# Reworking a Nanobody Interface on Exportin-4

The target is Exportin-4 from *Arabidopsis thaliana*.

Target sequence, possibly one domain of the protein: MYIQINSNPVAAEATILSLHQSPQPYKACRYILENSQVANARFQAAAAIRKSAIREWSFLATDDKGGLISFCLGYVMQHANSSEGYVLSKVSSVAAQLA

Starting nanobody, numbered sequentially along the chain: QVQLQESGGGLVQAGGSLRLSCAASGSTLFINAMGWYRQAPGKEREFVAGILFGGSTDYADSVKGRFTISRDNAKNTVYLQMNSLKPEDTAVYYCAVSKEFNNSNIRRLLAGADYWGQGTQVTVSS

Folding the sequences together gives this model.
């Protein structure tokens, strides 16, 4: 599944659409954010994480809440020099929304 | 909390192979680095191999080419395939897990790991 997201835009789009319907998209979206070469796939992965986290915040384990925030902040810091500010803005909005 | 269960250690003759496994359970949605340290009697604990969620790996020079680390993110499990084992590989092997995302250096993440296994003994006879 994840290999197709990295290199095939059509398969990446189909996988992204299914992620927005998933009840627990975090691991798949993290993989997309870290490995996909398709910018829109990374943006949609961040959007899916944000949507799921807002919906499910009260049900996440405390340790996973901290992990989500740490992941988002670490991602933004590690990619601060990247060319795709709209991806970074979406990822940082996850942490900001939940703070 | 994350709990770690190691398996696969044992006694093996030099030149042989073992595969270590470490399964994480509990709060596993945001595990980043997973890896292995080892400690022989009378020696300092040393880094063996590590892997990030995204697949990037790092190895100690002493094991490079002989050991292969891999992970299954769906099972929250990290594996260490140990080939061409030498008596010098004899040690207790510890699984380590970090939930930190504050840098991309695997050794730095795992040296400060939040969670450690009990260790599994690997003994390589000559």
């Amino acid at each position: 599944m994840y290999i197709q997201i990295n290199s095939n835009p059509v398969a990446a789009e189909a996988t992204i659409l299914s992620l927005h319907q998933s009840p627990q998209p975090y691991k798949a979206c993290r993989y997309i954010l870290e490995n996909s070469q398709v910018a829109n796939a990374r943006f949609q992965a961040a959007a899916a994480i944000r949507k799921s986290a807002i919906r499910e915040w009260s049900f996440l384990a405390t340790d996973d809440k901290g992990g989500l925030i740490s992941f988002c902040l670490g991602y933004v810091m590690q990619h601060a020099n990247s060319s795709e500010g709209y991806v970074l803005s979406k990822v940082s909005s996850v942490a900001a929304q939940l703070a | 909390q994350v709990q770690l269960q190691e398996s696969g250690g044992g006694l093996v003759q030099a030149g042989g192979s073992l595969r270590l496994s470490c399964a994480a359970s509990g709060s596993t949605l945001f595990i980043n680095a997973m890896g292995w340290y080892r400690q022989a009697p009378g020696k300092e604990r040393e880094f063996v191999a590590g892997i990030l969620f995204g697949g990037s790996t790092d190895y100690a020079d002493s094991v490079k080419g002989r050991f292969t680390i891999s992970r299954d993110n769906a099972k929250n499990t990290v594996y260490l395939q140990m080939n061409s084992l030498k008596p010098e590989d004899t040690a207790v092997y510890y699984c380590a897990v970090s939930k930190e995302f504050n840098n991309s250096n695997i050794r730095r993440l795992l040296a400060g790991a939040d969670y450690w296994g009990q260790g599994t003994q690997v003994t390589v006879s000559s």

The structures and the effects on binding described here are all computed; they are presumably reasonable guesses from a structure prediction model, not measured results.

## Aromatic contacts of CDR1 and CDR3

Trial 1 made two mutations in the starting design, the first incumbent: F30L in CDR1 and F101D in CDR3. This variant was predicted to bind the target far less tightly than the incumbent, which was kept. Binder Phe30 had lain against target residues Tyr26, Arg30, Asp64, Gly67, Leu68 and Phe71, while binder Phe101 touched the target's Arg30, Ser70 and Phe71 and made a backbone hydrogen bond to Gln78. The model could not place either replacement reliably. Exchanging an aromatic ring for a charged carboxylate probably cost apolar contact at 101, but the trial cannot divide the loss between the two mutations.

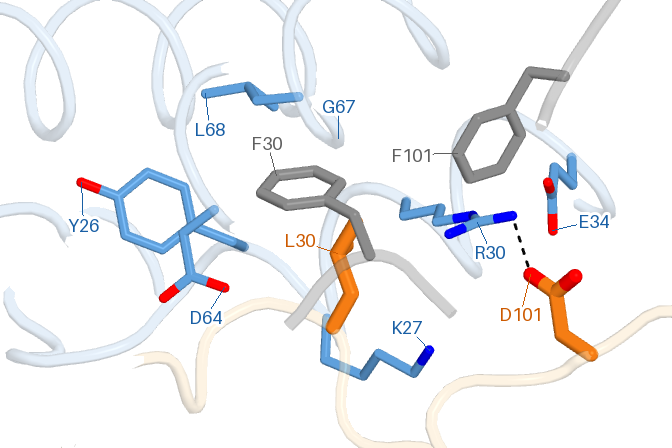
F30L and F101D in the binder, with the old side chains in gray, the new ones in orange and target residues including Tyr26, Arg30 and Asp64 in blue. These views use one predicted model apiece and draw its polar contacts as dashes; the text counts only contacts that most of the models share.

Trial 2 made a single CDR1 mutation, N32W. It appeared to compromise predicted binding, and the incumbent stayed. Binder Asn32 had only grazed the target's Arg30, so little direct contact was at stake. Trp32 had no dependable placement. Its much larger side chain may have been hard to accommodate, though the contacts do not show this.

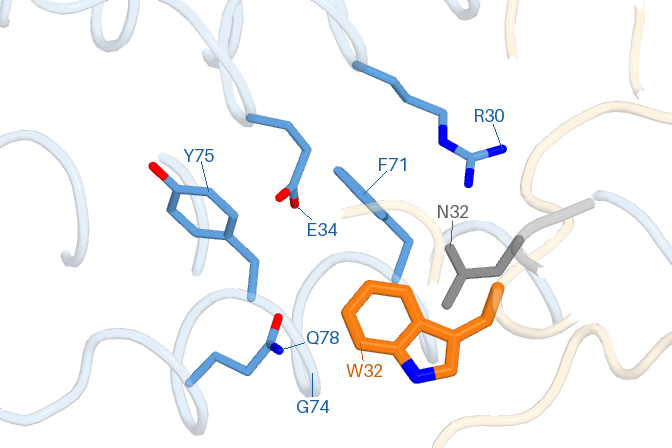
N32W in the binder, shown with target residues including Arg30, Phe71 and Gln78.

Trial 3 tested Y115D, near the end of CDR3. Following this mutation, predicted binding to the target was essentially unaltered, and the incumbent was retained. Binder Tyr115 had hydrogen-bonded to the target's Asp63; Asp115 kept no lasting contact, and binder Lys99 lost its salt bridge with the target's Asp64. An aspartate would be expected to repel Asp63, yet the forecast barely moved, which suggests that the tyrosine's hydrogen bond contributed little.

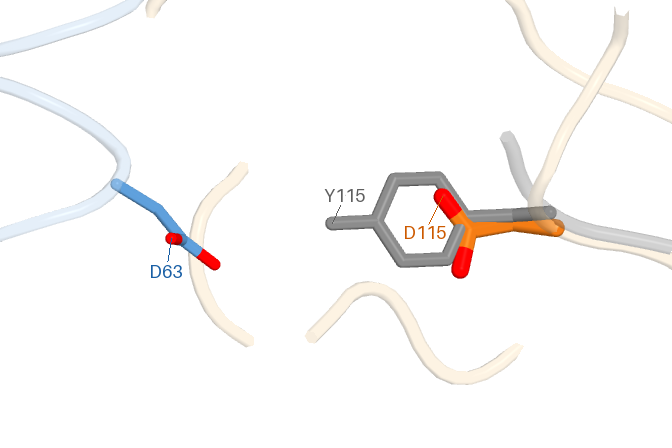
Y115D in the binder, beside the target's Asp63.

## CDR1 and CDR2 around Tyr26 and Arg30

Trial 4 combined two CDR1 mutations, L29M and I31F. The variant was predicted to bind far less tightly than the incumbent, which remained in place. Binder Leu29 had touched the target's Tyr26 and Asp64, and its backbone had hydrogen-bonded to Arg30 and Asp64; the backbone of binder Ile31 had also bonded to Arg30. Neither new residue could be positioned with confidence. Both replacements are still apolar, so loss of hydrophobic character does not explain the result.

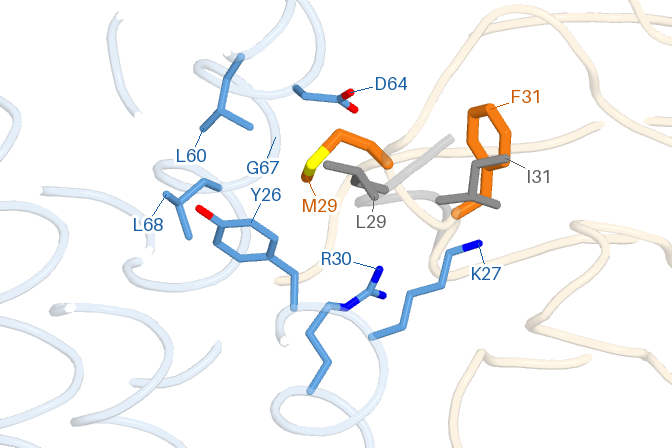
L29M and I31F laid onto the earlier design's pose, with target residues including Tyr26, Arg30 and Asp64.

Trial 5 paired L29M with F53W in CDR2. Together they appeared to compromise predicted binding, though less severely than the previous pair, and the incumbent was kept. Binder Phe53 had rested against the target's Lys27, Arg30 and Tyr31. The new tryptophan is also aromatic but larger, and neither it nor Met29 was placed reliably. The contacts leave open which mutation did the harm.

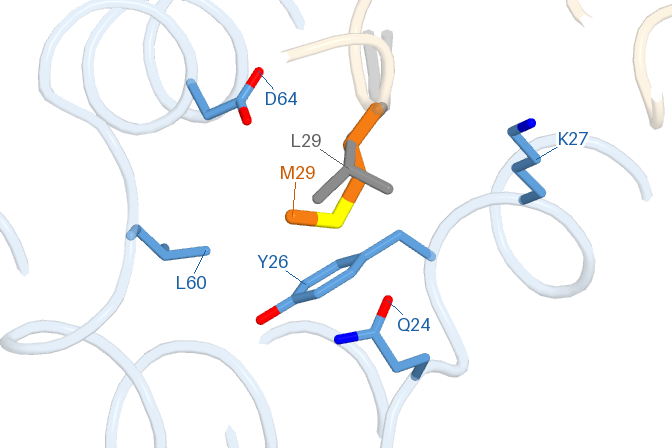
The L29M part of the variant, near the target's Gln24, Tyr26 and Asp64.

## The acidic pair and the neighboring CDR1 residues

Trial 6 changed two neighbors in CDR3, K99Y and E100V. Following these mutations, predicted binding was about the same, so the incumbent stayed. Binder Lys99 had formed salt bridges with the target's Asp63 and Asp64; Tyr99 kept contact with Asp63 but lost both charge pairs. Residue 100 only skimmed the target's Ser70 before and after. Meanwhile binder Phe101 shifted from Arg30 and Ser70 toward Glu34, Gly74 and Tyr75. These new contacts may have offset the lost salt bridges.

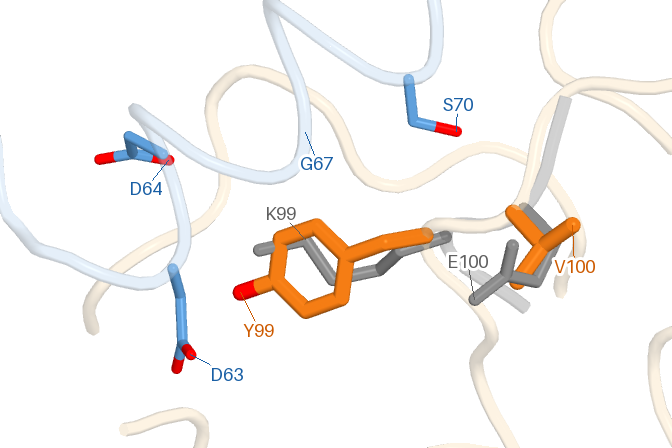
K99Y and E100V in the binder, with the target's Asp63, Asp64, Gly67 and Ser70.

Trial 7 made one CDR1 mutation, L29K. This variant was predicted to bind far less tightly than the incumbent, which was left unchanged. Leu29 had lain beside the target's Tyr26 and Asp64, with backbone hydrogen bonds to Arg30 and Asp64, whereas Lys29 had no trustworthy pose. A positive charge could be attracted to Asp64 but repelled by Arg30, so the contacts do not settle why lysine fared so badly.

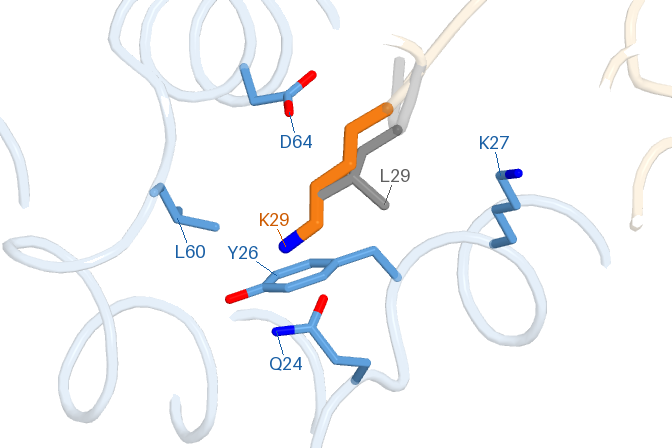
L29K laid onto the earlier design's pose, near the target's Gln24, Tyr26, Lys27 and Asp64.

Trial 8 joined N32P in CDR1 to K99Y in CDR3. The pair appeared to compromise predicted binding severely, and the incumbent survived. Binder Asn32 had made only slight contact with the target's Arg30, while Lys99 had paired with Asp63 and Asp64. Neither replacement was placed with confidence. Since K99Y had been tolerated alongside E100V, N32P is the likelier culprit; proline's rigidity may have disturbed the loop, but the pairing leaves doubt.

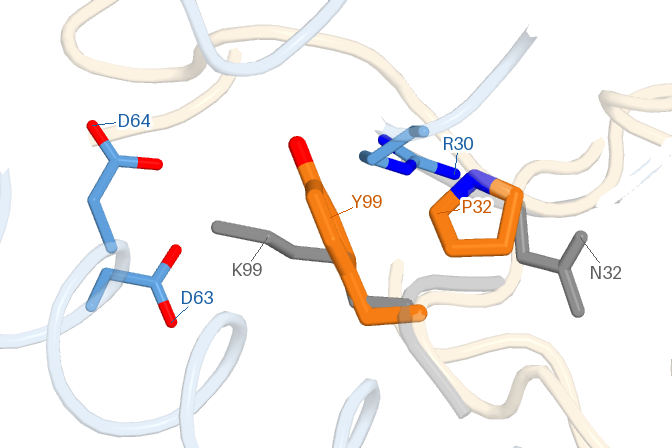
N32P and K99Y laid onto the earlier design's pose, with the target's Arg30, Asp63 and Asp64.

## The CDR3 tip and CDR1 position 29

Trial 9 introduced two leucines in CDR3, N102L and S104L. Following these mutations, predicted binding was enhanced, and the variant became the new incumbent. Binder Asn102 had made no lasting contact and Ser104 had scarcely met the target's Gln78. Leu102 now reached the target's Leu73, and Leu104 settled against Gln78. Added apolar surface plausibly helped, although the two leucines were not tested apart. Binder Ser27 also gained a hydrogen bond to Asp63, and the backbone of Phe101 gained one to Ser70.

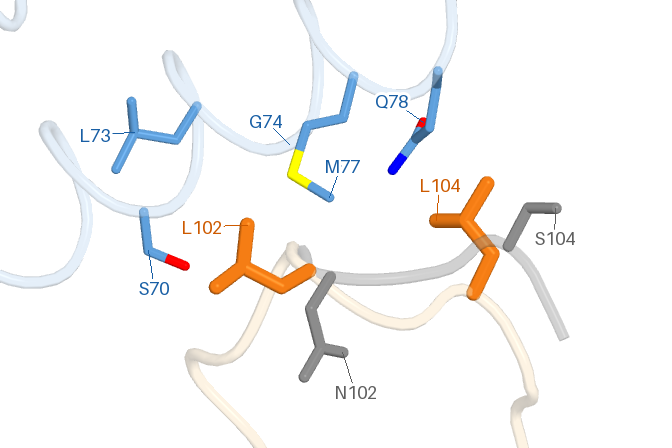
N102L and S104L in the binder, with target residues including Leu73, Met77 and Gln78.

Trial 10 made L29Q in CDR1 and L102T in CDR3. The variant was predicted to bind more tightly than the incumbent and replaced it. Gln29 kept Leu29's contacts with the target's Tyr26 and Asp64 and its backbone hydrogen bonds to Arg30 and Asp64, while adding a hydrogen bond to Gln24. Thr102 touched both Leu73 and Met77, where Leu102 had met only Leu73. A polar, uncharged side chain suits the added bond at 29, but credit for the gain remains shared.

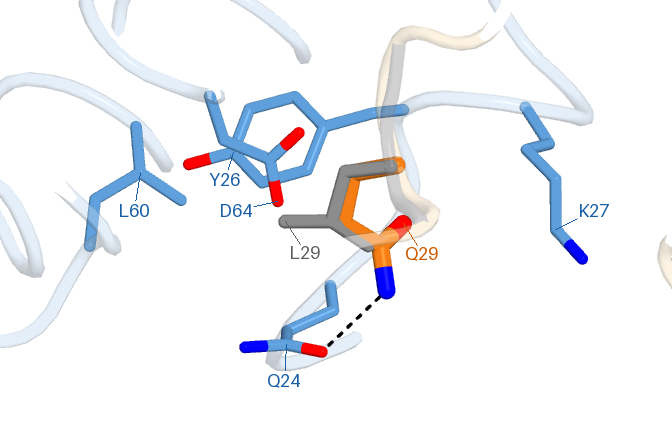
The L29Q part of the variant, with the target's Gln24, Tyr26 and Asp64.

## The aromatic anchors and residue 101

Trial 11 replaced two aromatic residues, F30V in CDR1 and F53M in CDR2. Together they appeared to compromise predicted binding badly, and the incumbent was kept. Binder Phe30 had covered the target's Tyr26, Arg30, Asp64, Gly67, Leu68 and Phe71; Phe53 had met Lys27, Arg30 and Tyr31. Neither replacement had a reliable pose. Both mutations removed an aromatic ring, a plausible common cause of the loss.

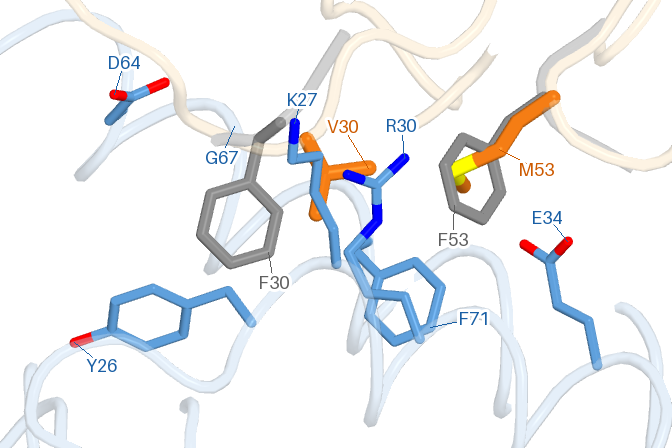
F30V and F53M laid onto the earlier design's pose, with target residues including Tyr26, Arg30 and Phe71.

Trial 12 tested F101R alone in CDR3. Following this mutation, predicted binding was enhanced, and the variant became the incumbent. Binder Phe101 had leaned on the target's Arg30, Ser70 and Phe71, with backbone hydrogen bonds to Ser70 and Gln78. Arg101 kept the bond to Ser70 and the contacts with Ser70 and Phe71, gave up Arg30, formed a salt bridge with Glu34, and used its side chain to hydrogen-bond to Gln78 and the backbone of Gly74. Arginine's positive charge suits Glu34, a fair inference for the gain.

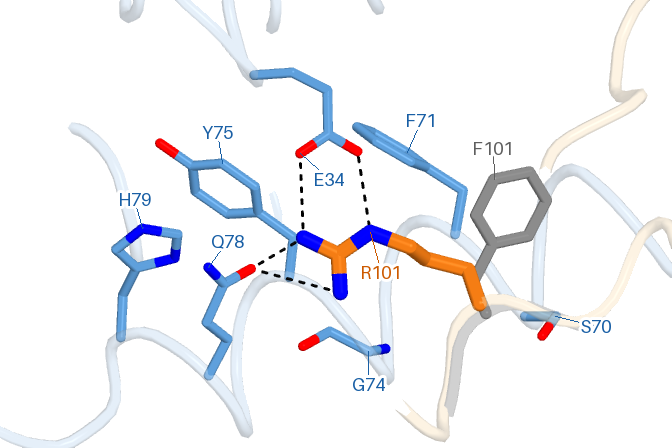
F101R in the binder, with target residues including Glu34, Ser70, Gly74 and Gln78.

## CDR1 and CDR3 at the acidic edge

Trial 13 combined I31V in CDR1 with K99Y in CDR3. This variant was predicted to bind far less tightly than the incumbent, which stayed. Binder Ile31 had contributed a backbone hydrogen bond to the target's Arg30, and Lys99 its salt bridges to Asp63 and Asp64. Neither new residue could be located dependably. Losing lysine's charge beside two aspartates may have contributed, but K99Y had been neutral in an earlier pairing, so the cause is unresolved.

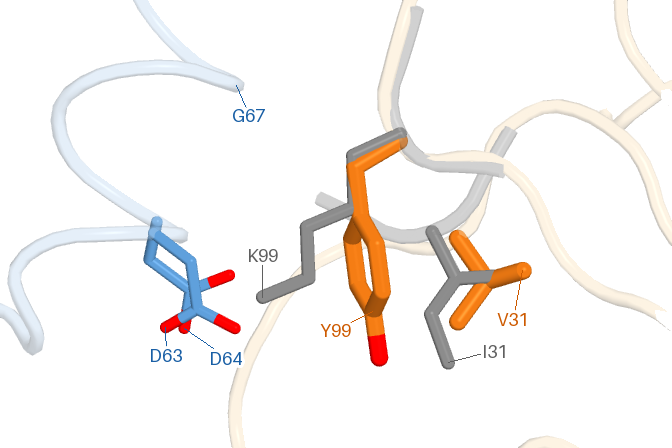
I31V and K99Y laid onto the earlier design's pose, with the target's Asp63, Asp64 and Gly67.

Trial 14 made S27K in CDR1 and L104Y in CDR3. The pair appeared to compromise predicted binding strongly, leaving the incumbent in place. Binder Ser27 had hydrogen-bonded to the target's Asp63, and Leu104 had rested on Gln78; both replacements lacked a convincing pose. Lysine's charge should suit Asp63, so simple electrostatics does not explain the result.

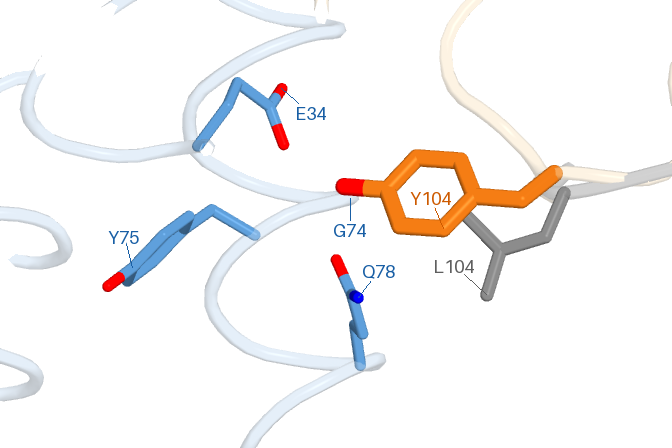
The L104Y part of the variant laid onto the earlier design's pose, with target residues including Glu34, Tyr75 and Gln78.

## The shared helix surface under CDR1 and CDR3

Trial 15 combined F30L with R101V. Following these mutations, predicted binding was greatly reduced, and the incumbent was retained. Binder Arg101 had held the target's Glu34, Ser70, Gly74 and Gln78 through polar contacts, and Phe30 had spread over Tyr26, Arg30, Asp64, Gly67 and Leu68. Neither replacement was confidently placed. Valine cannot supply arginine's charge, but F30L may share the blame.

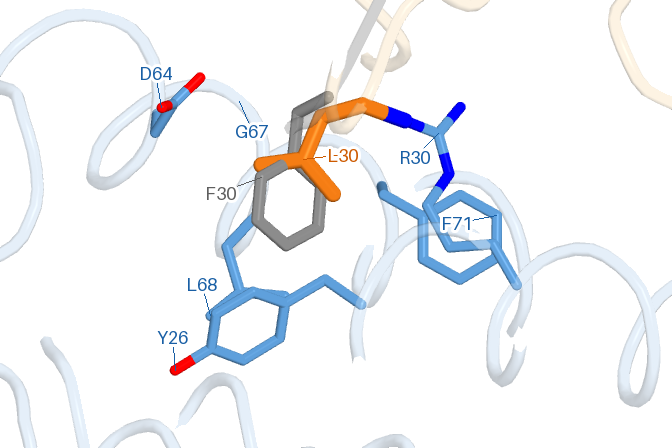
The F30L part of the variant, with target residues including Tyr26, Arg30 and Leu68.

Trial 16 paired F30N with T102N. The variant was predicted to bind far less tightly than the incumbent, which was kept. Besides its side-chain contacts, binder Phe30 had made a backbone hydrogen bond to the target's Asp64; Thr102 had touched Ser70 and Gly74. Both asparagines lacked a reliable position. Asparagine is polar and has no aromatic ring, a likely handicap at 30, though the effects were not separated.

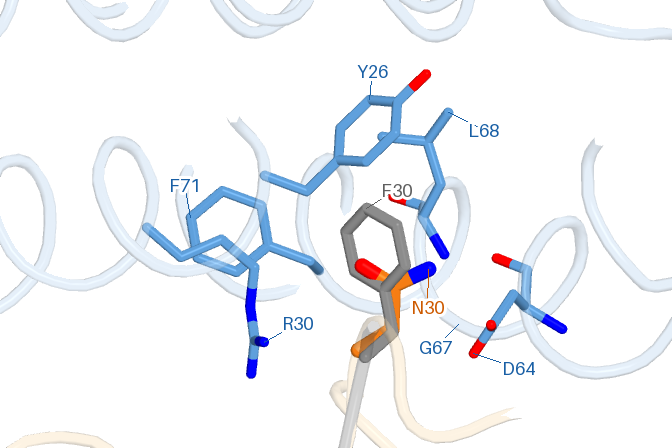
The F30N part of the variant laid onto the earlier design's pose, with target residues including Tyr26, Asp64 and Phe71.

Trial 17 made R101F and T102N in CDR3. Together they appeared to compromise predicted binding severely, and the incumbent stood. Here the contacts could be compared: Phe101 returned to the target's Arg30, Ser70 and Phe71 but lost the salt bridge with Glu34 and the side-chain hydrogen bonds to Gly74 and Gln78. Asn102 merely brushed Ser70. The missing charge pair offers a reasonable explanation, with some part possibly due to T102N.

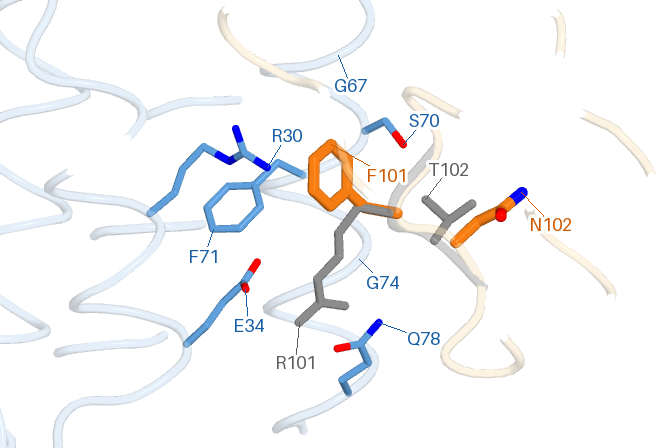
R101F and T102N in the binder, with target residues including Glu34, Ser70, Gly74 and Gln78.

## The resulting complex

The overall best design was the incumbent from trial 12, carrying L29Q, F101R, N102T and S104L relative to the start. It was predicted to bind far more tightly than the starting design, with moderate confidence in its modelled interface.

Final nanobody sequence: QVQLQESGGGLVQAGGSLRLSCAASGSTQFINAMGWYRQAPGKEREFVAGILFGGSTDYADSVKGRFTISRDNAKNTVYLQMNSLKPEDTAVYYCAVSKERTNLNIRRLLAGADYWGQGTQVTVSS

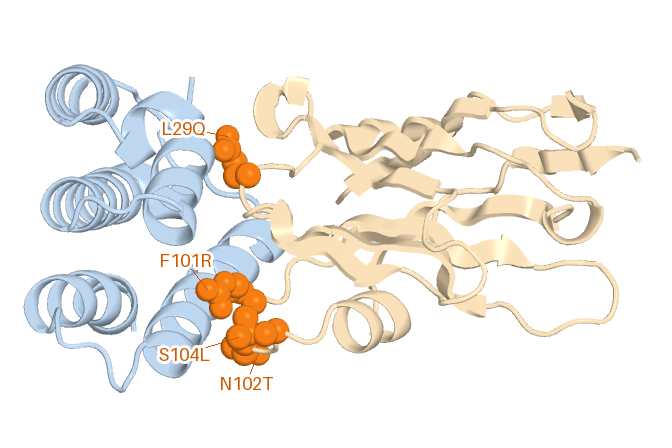
The whole final complex, with the target in pale blue, the binder in pale orange and the side chains that differ from the start as orange spheres.

## What this target wants from a binder

The predictions favor a binder that joins aromatic contacts to well-placed polar ones. At binder position 30, they favor keeping phenylalanine over the target's Tyr26, Arg30, Gly67 and Leu68: leucine, valine and asparagine all accompanied large losses, though always with a second mutation. Phenylalanine at 53 also looks worth keeping, with the same reservation.

Position 101 gives the clearest lesson. Arginine, tested alone, improved on phenylalanine and reached the target's Glu34, Gly74 and Gln78; aspartate and valine appeared only in poor pairs. At 29, glutamine is favored as a polar, uncharged partner for Gln24, while lysine alone was strongly disfavored. Threonine at 102 and leucine at 104 belong to the best design, but their separate contributions are unknown.

Lysine at 99 suits the target's Asp63 and Asp64 on charge, yet its replacement was once tolerated, so it seems helpful rather than proven essential. Tyr115 appears dispensable, at least in the starting design. The predictions advise against tryptophan at 32 and, more tentatively, proline there or changes at 27 and 31, whose losses came in pairs.